The binder covers a patch of a FeoA-like domain, from a protein family involved in ferrous iron transport, where exposed hydrophobic side chains on a helix lie beside the edge of a beta strand, with charged residues around the rim. It is a nanobody, numbered sequentially along its chain rather than by an antibody scheme. All structures and outcomes here are computed predictions, not measurements.

Target: MKTLKDVKCGESVKVVKLHGQGAIKRRFMDMGITKGTEVYIRKVAPLGDPVEINVRGYELSLRKEDALMIEVD

Starting nanobody: QVQLQESGGGLVQAGGSLRLSCAASGRIDSTYSMGWFRQAPGKEREFVAAIFLRDGGTYDADSVKGRFAISRDNAKNTVYLQMNSLKPEDTAVYYCAALDFSVITTNARFYDYWGQGTQVTVSS

The two are predicted to dock like this:
Amino acid sequence: MKTLKDVKCGESVKVVKLHGQGAIKRRFMDMGITKGTEVYIRKVAPLGDPVEINVRGYELSLRKEDALMIEVD
Amino acid sequence: QVQLQESGGGLVQAGGSLRLSCAASGRIDSTYSMGWFRQAPGKEREFVAAIFLRDGGTYDADSVKGRFAISRDNAKNTVYLQMNSLKPEDTAVYYCAALDFSVITTNARFYDYWGQGTQVTVSS
Repeated sequence: MKTLKDVKCGESVKVVKLHGQGAIKRRFMDMGITKGTEVYIRKVAPLGDPVEINVRGYELSLRKEDALMIEVD
Repeated sequence: QVQLQESGGGLVQAGGSLRLSCAASGRIDSTYSMGWFRQAPGKEREFVAAIFLRDGGTYDADSVKGRFAISRDNAKNTVYLQMNSLKPEDTAVYYCAALDFSVITTNARFYDYWGQGTQVTVSS
């Protein structure tokens, strides 16, 4: 399974599935992390956390554990 | 419920410095992120900088990178915005915002709590 954590800085990918459950999953879906959405990896911090992405024209900086839950193509 | 109170705004000459403070009270914990937005007359709110309360990781807008620095004092649930090398285009009302989620985003619509704002005016 390829996740957002595996994508190199400067690459774009499409979301296949957001794993997990409950409020955290719902919040990410509200923020545009949904199947088919294009995500651009702007920067990854030295330890892989946080990950800075662009989605739908705005920036998100998210934690490594959340990036691992976002399956991409 | 979270309440945010900004302080530290004022009038400063170009090239000068100011430090803004945002004190948070209520039910706030390490799962929040906090940050600053600004709004100049006739413009939309613009992201400035934000910090994860979990570990102090930060994200700064490109327009202020190298000039502004966000920091925090965990003991008091207070974040600061140190603004150096100020320019007239930094003139705006600066708003503190908090998000009940360990994410930083440049999109103001996702932030759950807002302060009333503090005016920063940079004269040439």

Substitutions always refer to the nanobody. Each step is made on the running best and compared with it.

Step 1 is L99V/R109M, in CDR3. L99 rests against target M31, while R109 only grazes target D30. The predicted effect is strongly negative. No reliable pose emerges, so contacts cannot say which substitution is responsible, and both are dropped.

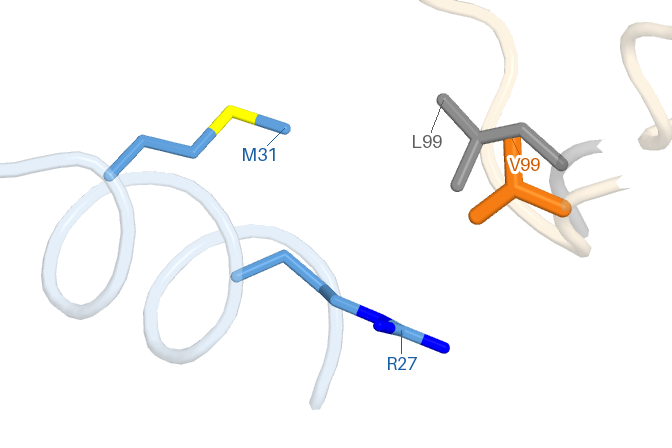
L99V near target R27 and M31, with the old side chain gray, the new one orange and target residues blue. Here and below, any dashes link polar atoms that lie close in one sampled model; the text counts only contacts that most of the models share.

Step 2 tries R54F/T105S. R54, in CDR2, forms salt bridges with target D49 and E65, and T105, in CDR3, touches target L60 and hydrogen bonds to the target backbone at E59. Computed binding goes down sharply. The complex is again too uncertain to interpret, and the starting design stays the running best.

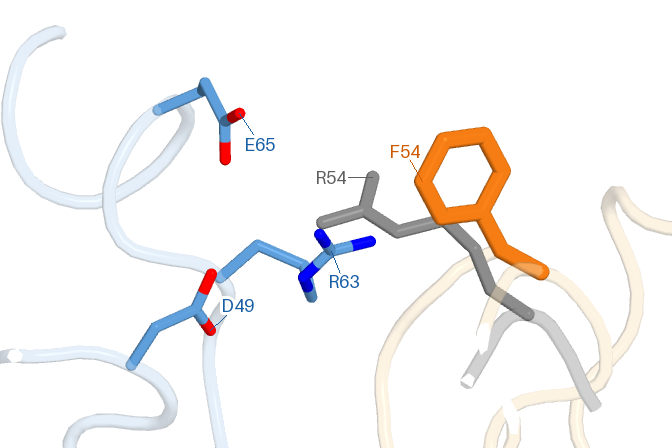
R54F with target D49, R63 and E65.

Step 3 is G57I, at a CDR2 glycine with no steady target contact. Computed binding goes up. The isoleucine leans on target P50, and binder Y59 gains a hydrogen bond to target E59, though binder R54 loses its bridge to target D49. Covering the nonpolar proline ring is the likely benefit. G57I is carried forward.

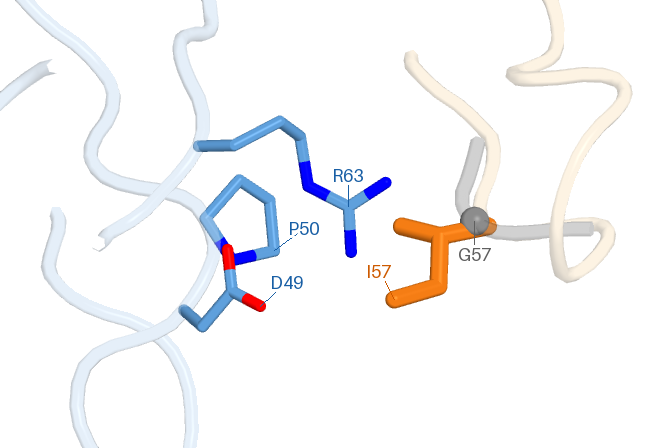
G57I with target D49, P50 and R63.

Step 4 combines D100A/S102D/T105V in CDR3. D100 has a backbone hydrogen bond with target R27, S102 skims target R63 and D66, and T105 meets target E59 and L60. The predicted effect is positive, and all three are kept. A100 hardly reaches R27, D102 forms a salt bridge with R63, and V105 trades a hydrogen bond for nonpolar contact with target Y58 and L60. Binder R54 also regains target D49. Valine plausibly suits that hydrophobic spot, but this step cannot divide the credit.

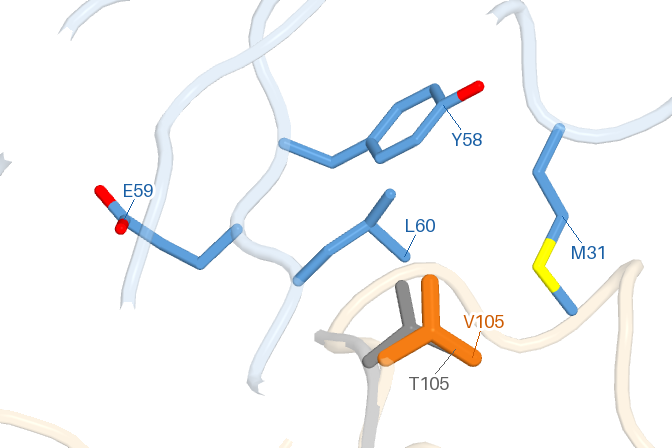
T105V with target M31, Y58, E59 and L60.

Step 5 is F101H/F110Y, both in CDR3. F101 sits among I24, R27, F28 and M31 on the target helix, and F110 touches target M31 and Y58. Computed binding is essentially unchanged. H101 gives up R27 and M31 but hydrogen bonds to target D66, while Y110 adds hydrogen bonds with target R27, D30 and Y58. The polar gains may merely offset lost packing, and neither substitution is kept.

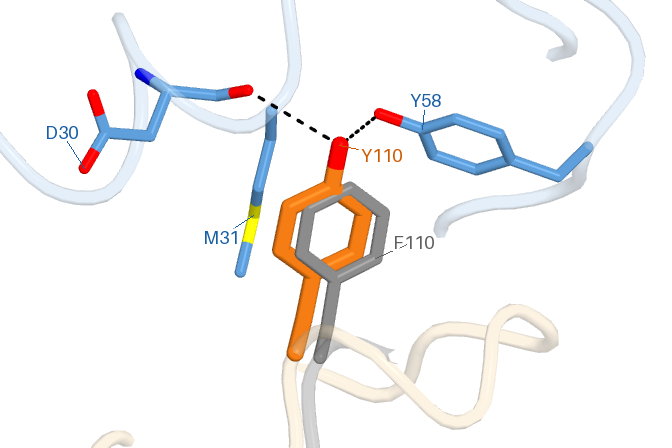
F110Y with target D30, M31 and Y58.

Step 6, D102S, reverts the aspartate that pairs with target R63. The predicted effect is neutral, so D102 stays. Serine loses the salt bridge, but also removes a negative charge near target E65. The aspartate seems to add little overall, which points to A100, V105 or both as the source of the gain in step 4.

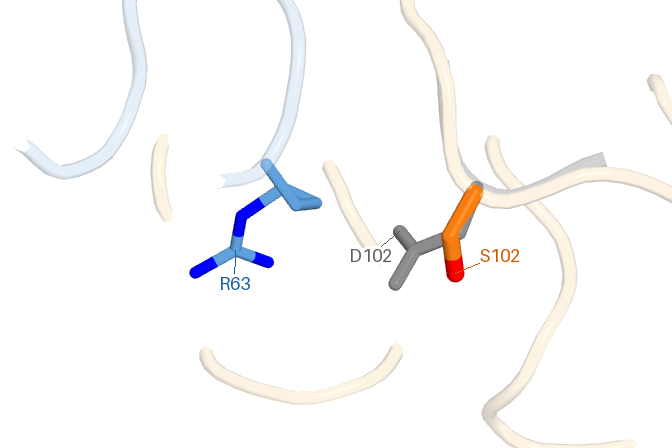
D102S beside target R63.

Step 7 changes CDR2 with R54Y/D55Y/Y59R. R54 pairs with target D49 and E65, and D55 with target R63. Y59 hydrogen bonds to target R42 and E59 and lies against target E52. The predicted effect is heavily negative, and the set is discarded. Y54 has no steady partner, Y55 replaces a salt bridge with packing and a hydrogen bond, and R59 pairs with target E52 and E59 but sits close to the positive R42. That repulsion or the lost charge pairs could be responsible.

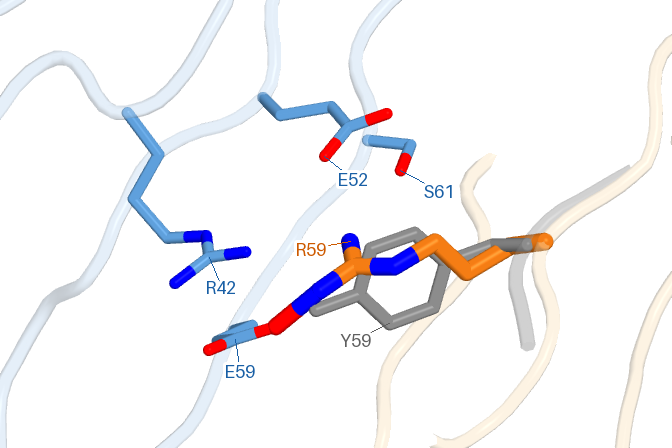
Y59R with target R42, E52, E59 and S61.

Step 8 is F110N, replacing the ring that touches target M31 and Y58. Computed binding holds level, and F110 is retained. Asparagine keeps only the M31 contact, and binder V103 now reaches M31 too. An aromatic ring appears dispensable here.

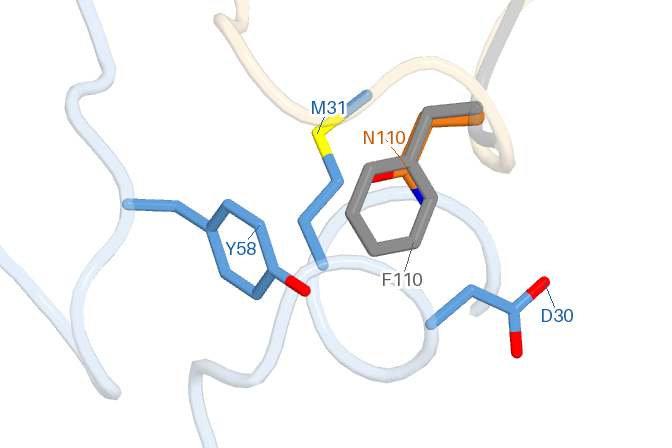
F110N with target D30, M31 and Y58.

Step 9 pairs F52Y with F101M. F52, in CDR2, lies across target P50, S61 and R63, and F101 covers target I24, R27, F28 and M31. Computed binding goes up, making this the running best. Y52 keeps the ring contacts and adds hydrogen bonds to the side chain and backbone of S61. M101 touches the same residues as before, and binder F110 gains a backbone hydrogen bond with R27. The new hydroxyl is an attractive explanation, but flexible methionine may also fit the helix better.

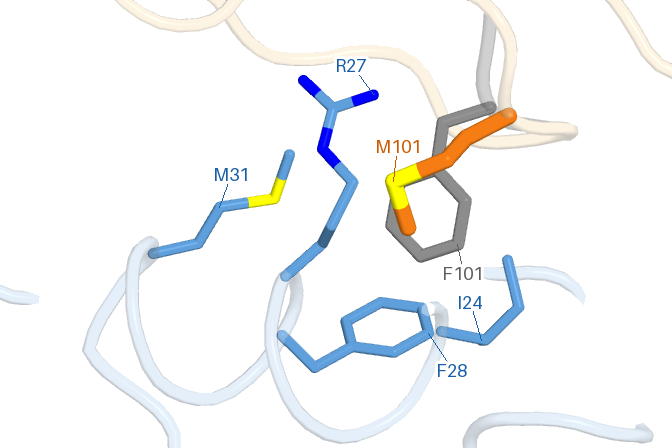
F101M with target I24, R27, F28 and M31.

Step 10 is N107H, at a CDR3 residue resting on target Y58. There is no appreciable predicted effect. Histidine makes the same contact and apparently offers nothing extra, so N107 remains.

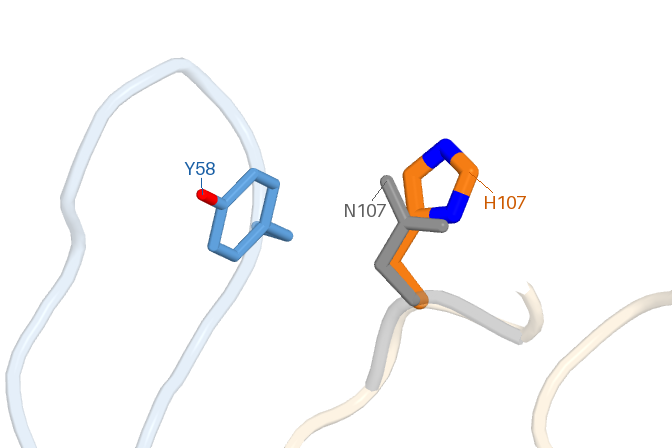
N107H beside target Y58.

Step 11 tries Y52S/D102E. Y52 spans target P50, S61 and R63, and D102 pairs with R63. Computed binding goes down a long way, and the pair is dropped. E102 preserves the salt bridge, but S52 only brushes R63, and binder R54 loses its bridges to target D49 and E65. Since position 102 has already accepted serine, the missing ring at 52 is the likelier cause.

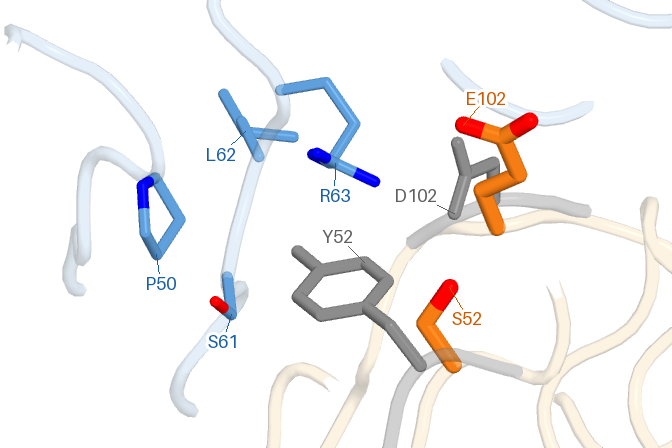
Y52S/D102E with target P50, S61, L62 and R63.

Step 12, M101T, alters the side chain covering target I24, R27, F28 and M31. The predicted effect is negative, so methionine stays. Threonine still touches I24 and R27 but loses F28 and M31. It is probably too short to fill a space that the larger methionine, phenylalanine and histidine can occupy.

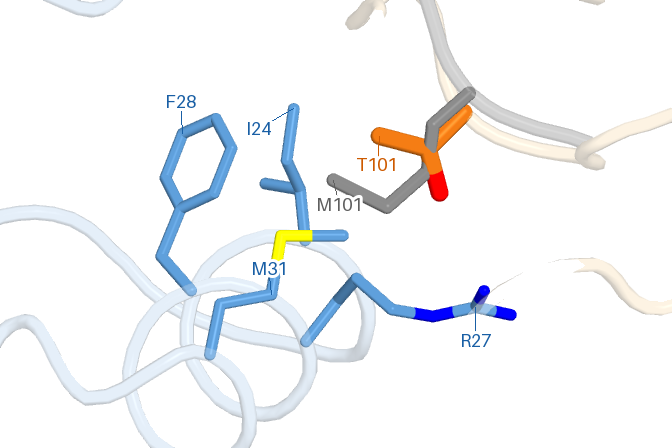
M101T with target I24, R27, F28 and M31.

Step 13 is T106I, in CDR3. T106 pairs backbone to backbone with target E59 and makes a further hydrogen bond to that residue's main chain. Computed binding goes down, and T106 is kept. Isoleucine preserves the backbone pairing and touches target Y58, but the further bond disappears, as does binder N107's contact with Y58. The threonine hydroxyl seems worth more at this strand edge than added bulk.

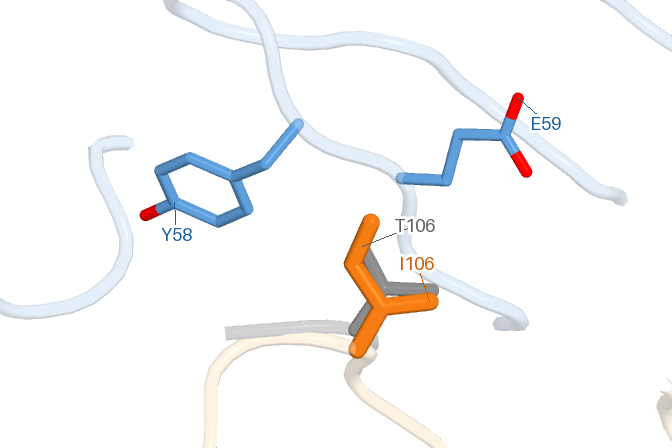
T106I with target Y58 and E59.

Step 14 makes Y52A/Y59G/F110Y. Y52 contacts target P50, S61 and R63; Y59 contacts target R42, E52 and E59; and F110 contacts target R27, D30, M31 and Y58. The predicted effect is large and negative, and nothing is carried forward. A52 scarcely reaches R63 and G59 has no steady contact, while Y110 adds a hydrogen bond to the D30 backbone. Position 110 has been forgiving, so removing the CDR2 rings probably does the damage.

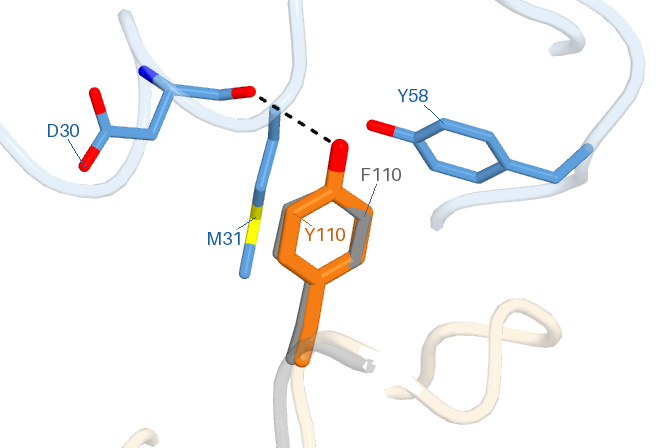
F110Y with target D30, M31 and Y58.

Step 15 is S33T/Y52R/I104F. S33, in CDR1, has no steady target contact, Y52 sits over target P50, S61 and R63, and I104, in CDR3, pairs with the backbone of S61. Computed binding goes down steeply, so the running best stands. T33 stays uninvolved and F104 keeps the backbone bond, but R52 makes only glancing contact with R63. Binder R54, D55 and I57 also lose target E65, R63 and P50, respectively. Losing the ring at 52 may again unsettle CDR2, though the substitutions are not separated.

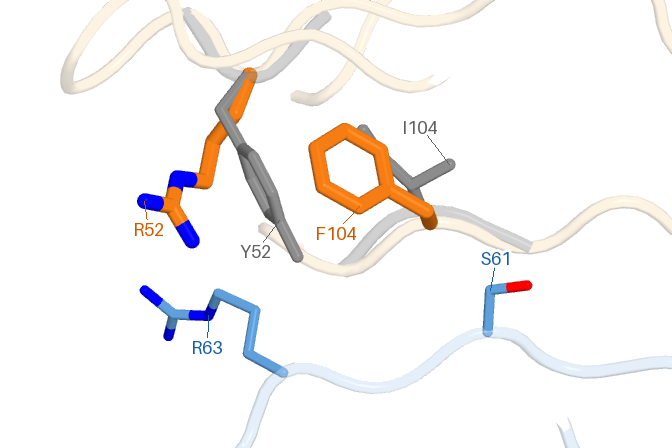
Y52R/I104F with target S61 and R63, the old binder laid onto the new pose.

Step 16 is R54Y/N107L. R54 bridges to target D49 and E65 while sitting near the like-charged target R63, and N107 touches target Y58. Computed binding stays about where it was, and neither is adopted. Y54 loses the salt bridges, and L107 keeps the Y58 contact. Relief from R63 may offset the lost pairs. This suggests that losing R54 does not by itself explain steps 2 and 7.

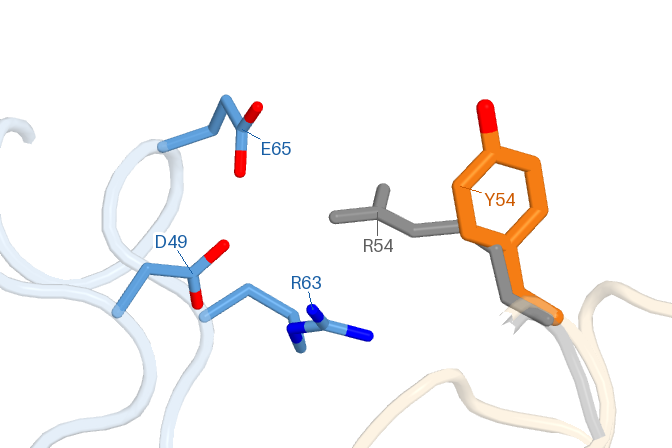
R54Y with target D49, R63 and E65.

Step 17 tries D102E/N107D, where D102 pairs with target R63 and N107 lies against target Y58. The predicted effect is negligible, and the running best is unchanged. Both new residues keep those contacts. Binder R54 loses its salt bridges, while binder D62 gains one with target R42. These peripheral charge pairs seem exchangeable.

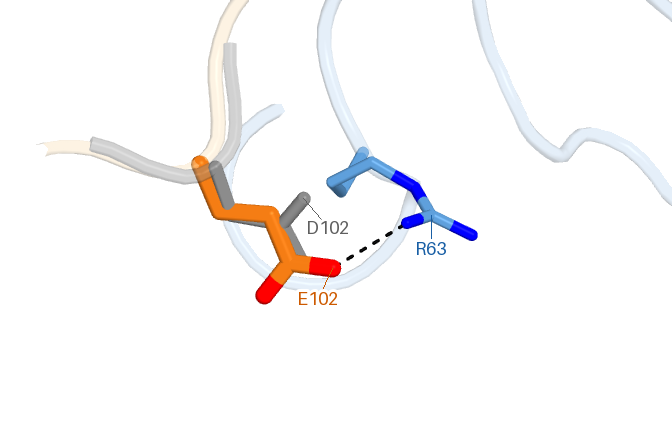
D102E beside target R63.

The best design overall comes from step 9 and carries F52Y/G57I/D100A/F101M/S102D/T105V. Its modelled interface is confident, and its predicted binding is far better than that of the start.

Final nanobody: QVQLQESGGGLVQAGGSLRLSCAASGRIDSTYSMGWFRQAPGKEREFVAAIYLRDGITYDADSVKGRFAISRDNAKNTVYLQMNSLKPEDTAVYYCAALAMDVIVTNARFYDYWGQGTQVTVSS

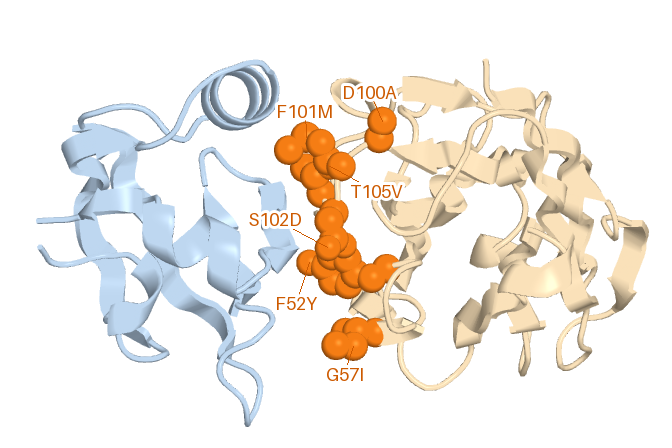
The final complex, with the target pale blue, the binder pale orange and side chains that differ from the start as orange spheres.

For this target, the predictions favor an aromatic ring at binder position 52 over target P50, S61 and R63, with tyrosine able to hydrogen bond to S61, and a hydrophobic side chain at binder 57 to cover P50. In CDR3 they favor a large side chain such as methionine at 101 against target I24, F28 and M31. Along the target strand, binder 104 and 106 pair with the backbone of S61 and E59, with threonine preferred at 106 and valine a good fit at 105 against target Y58 and L60.

Binder positions 102, 107 and 110, and probably 54, tolerate varied side chains, and extra salt bridges or hydrogen bonds there bring no clear predicted gain. The predictions argue against small residues or arginine at binder 52, a short side chain at 101 and loss of the hydroxyl at 106. Binder D55, Y59, L99 and R109 change only within combinations that fare much worse, so keeping them is prudent, although their individual importance is unresolved.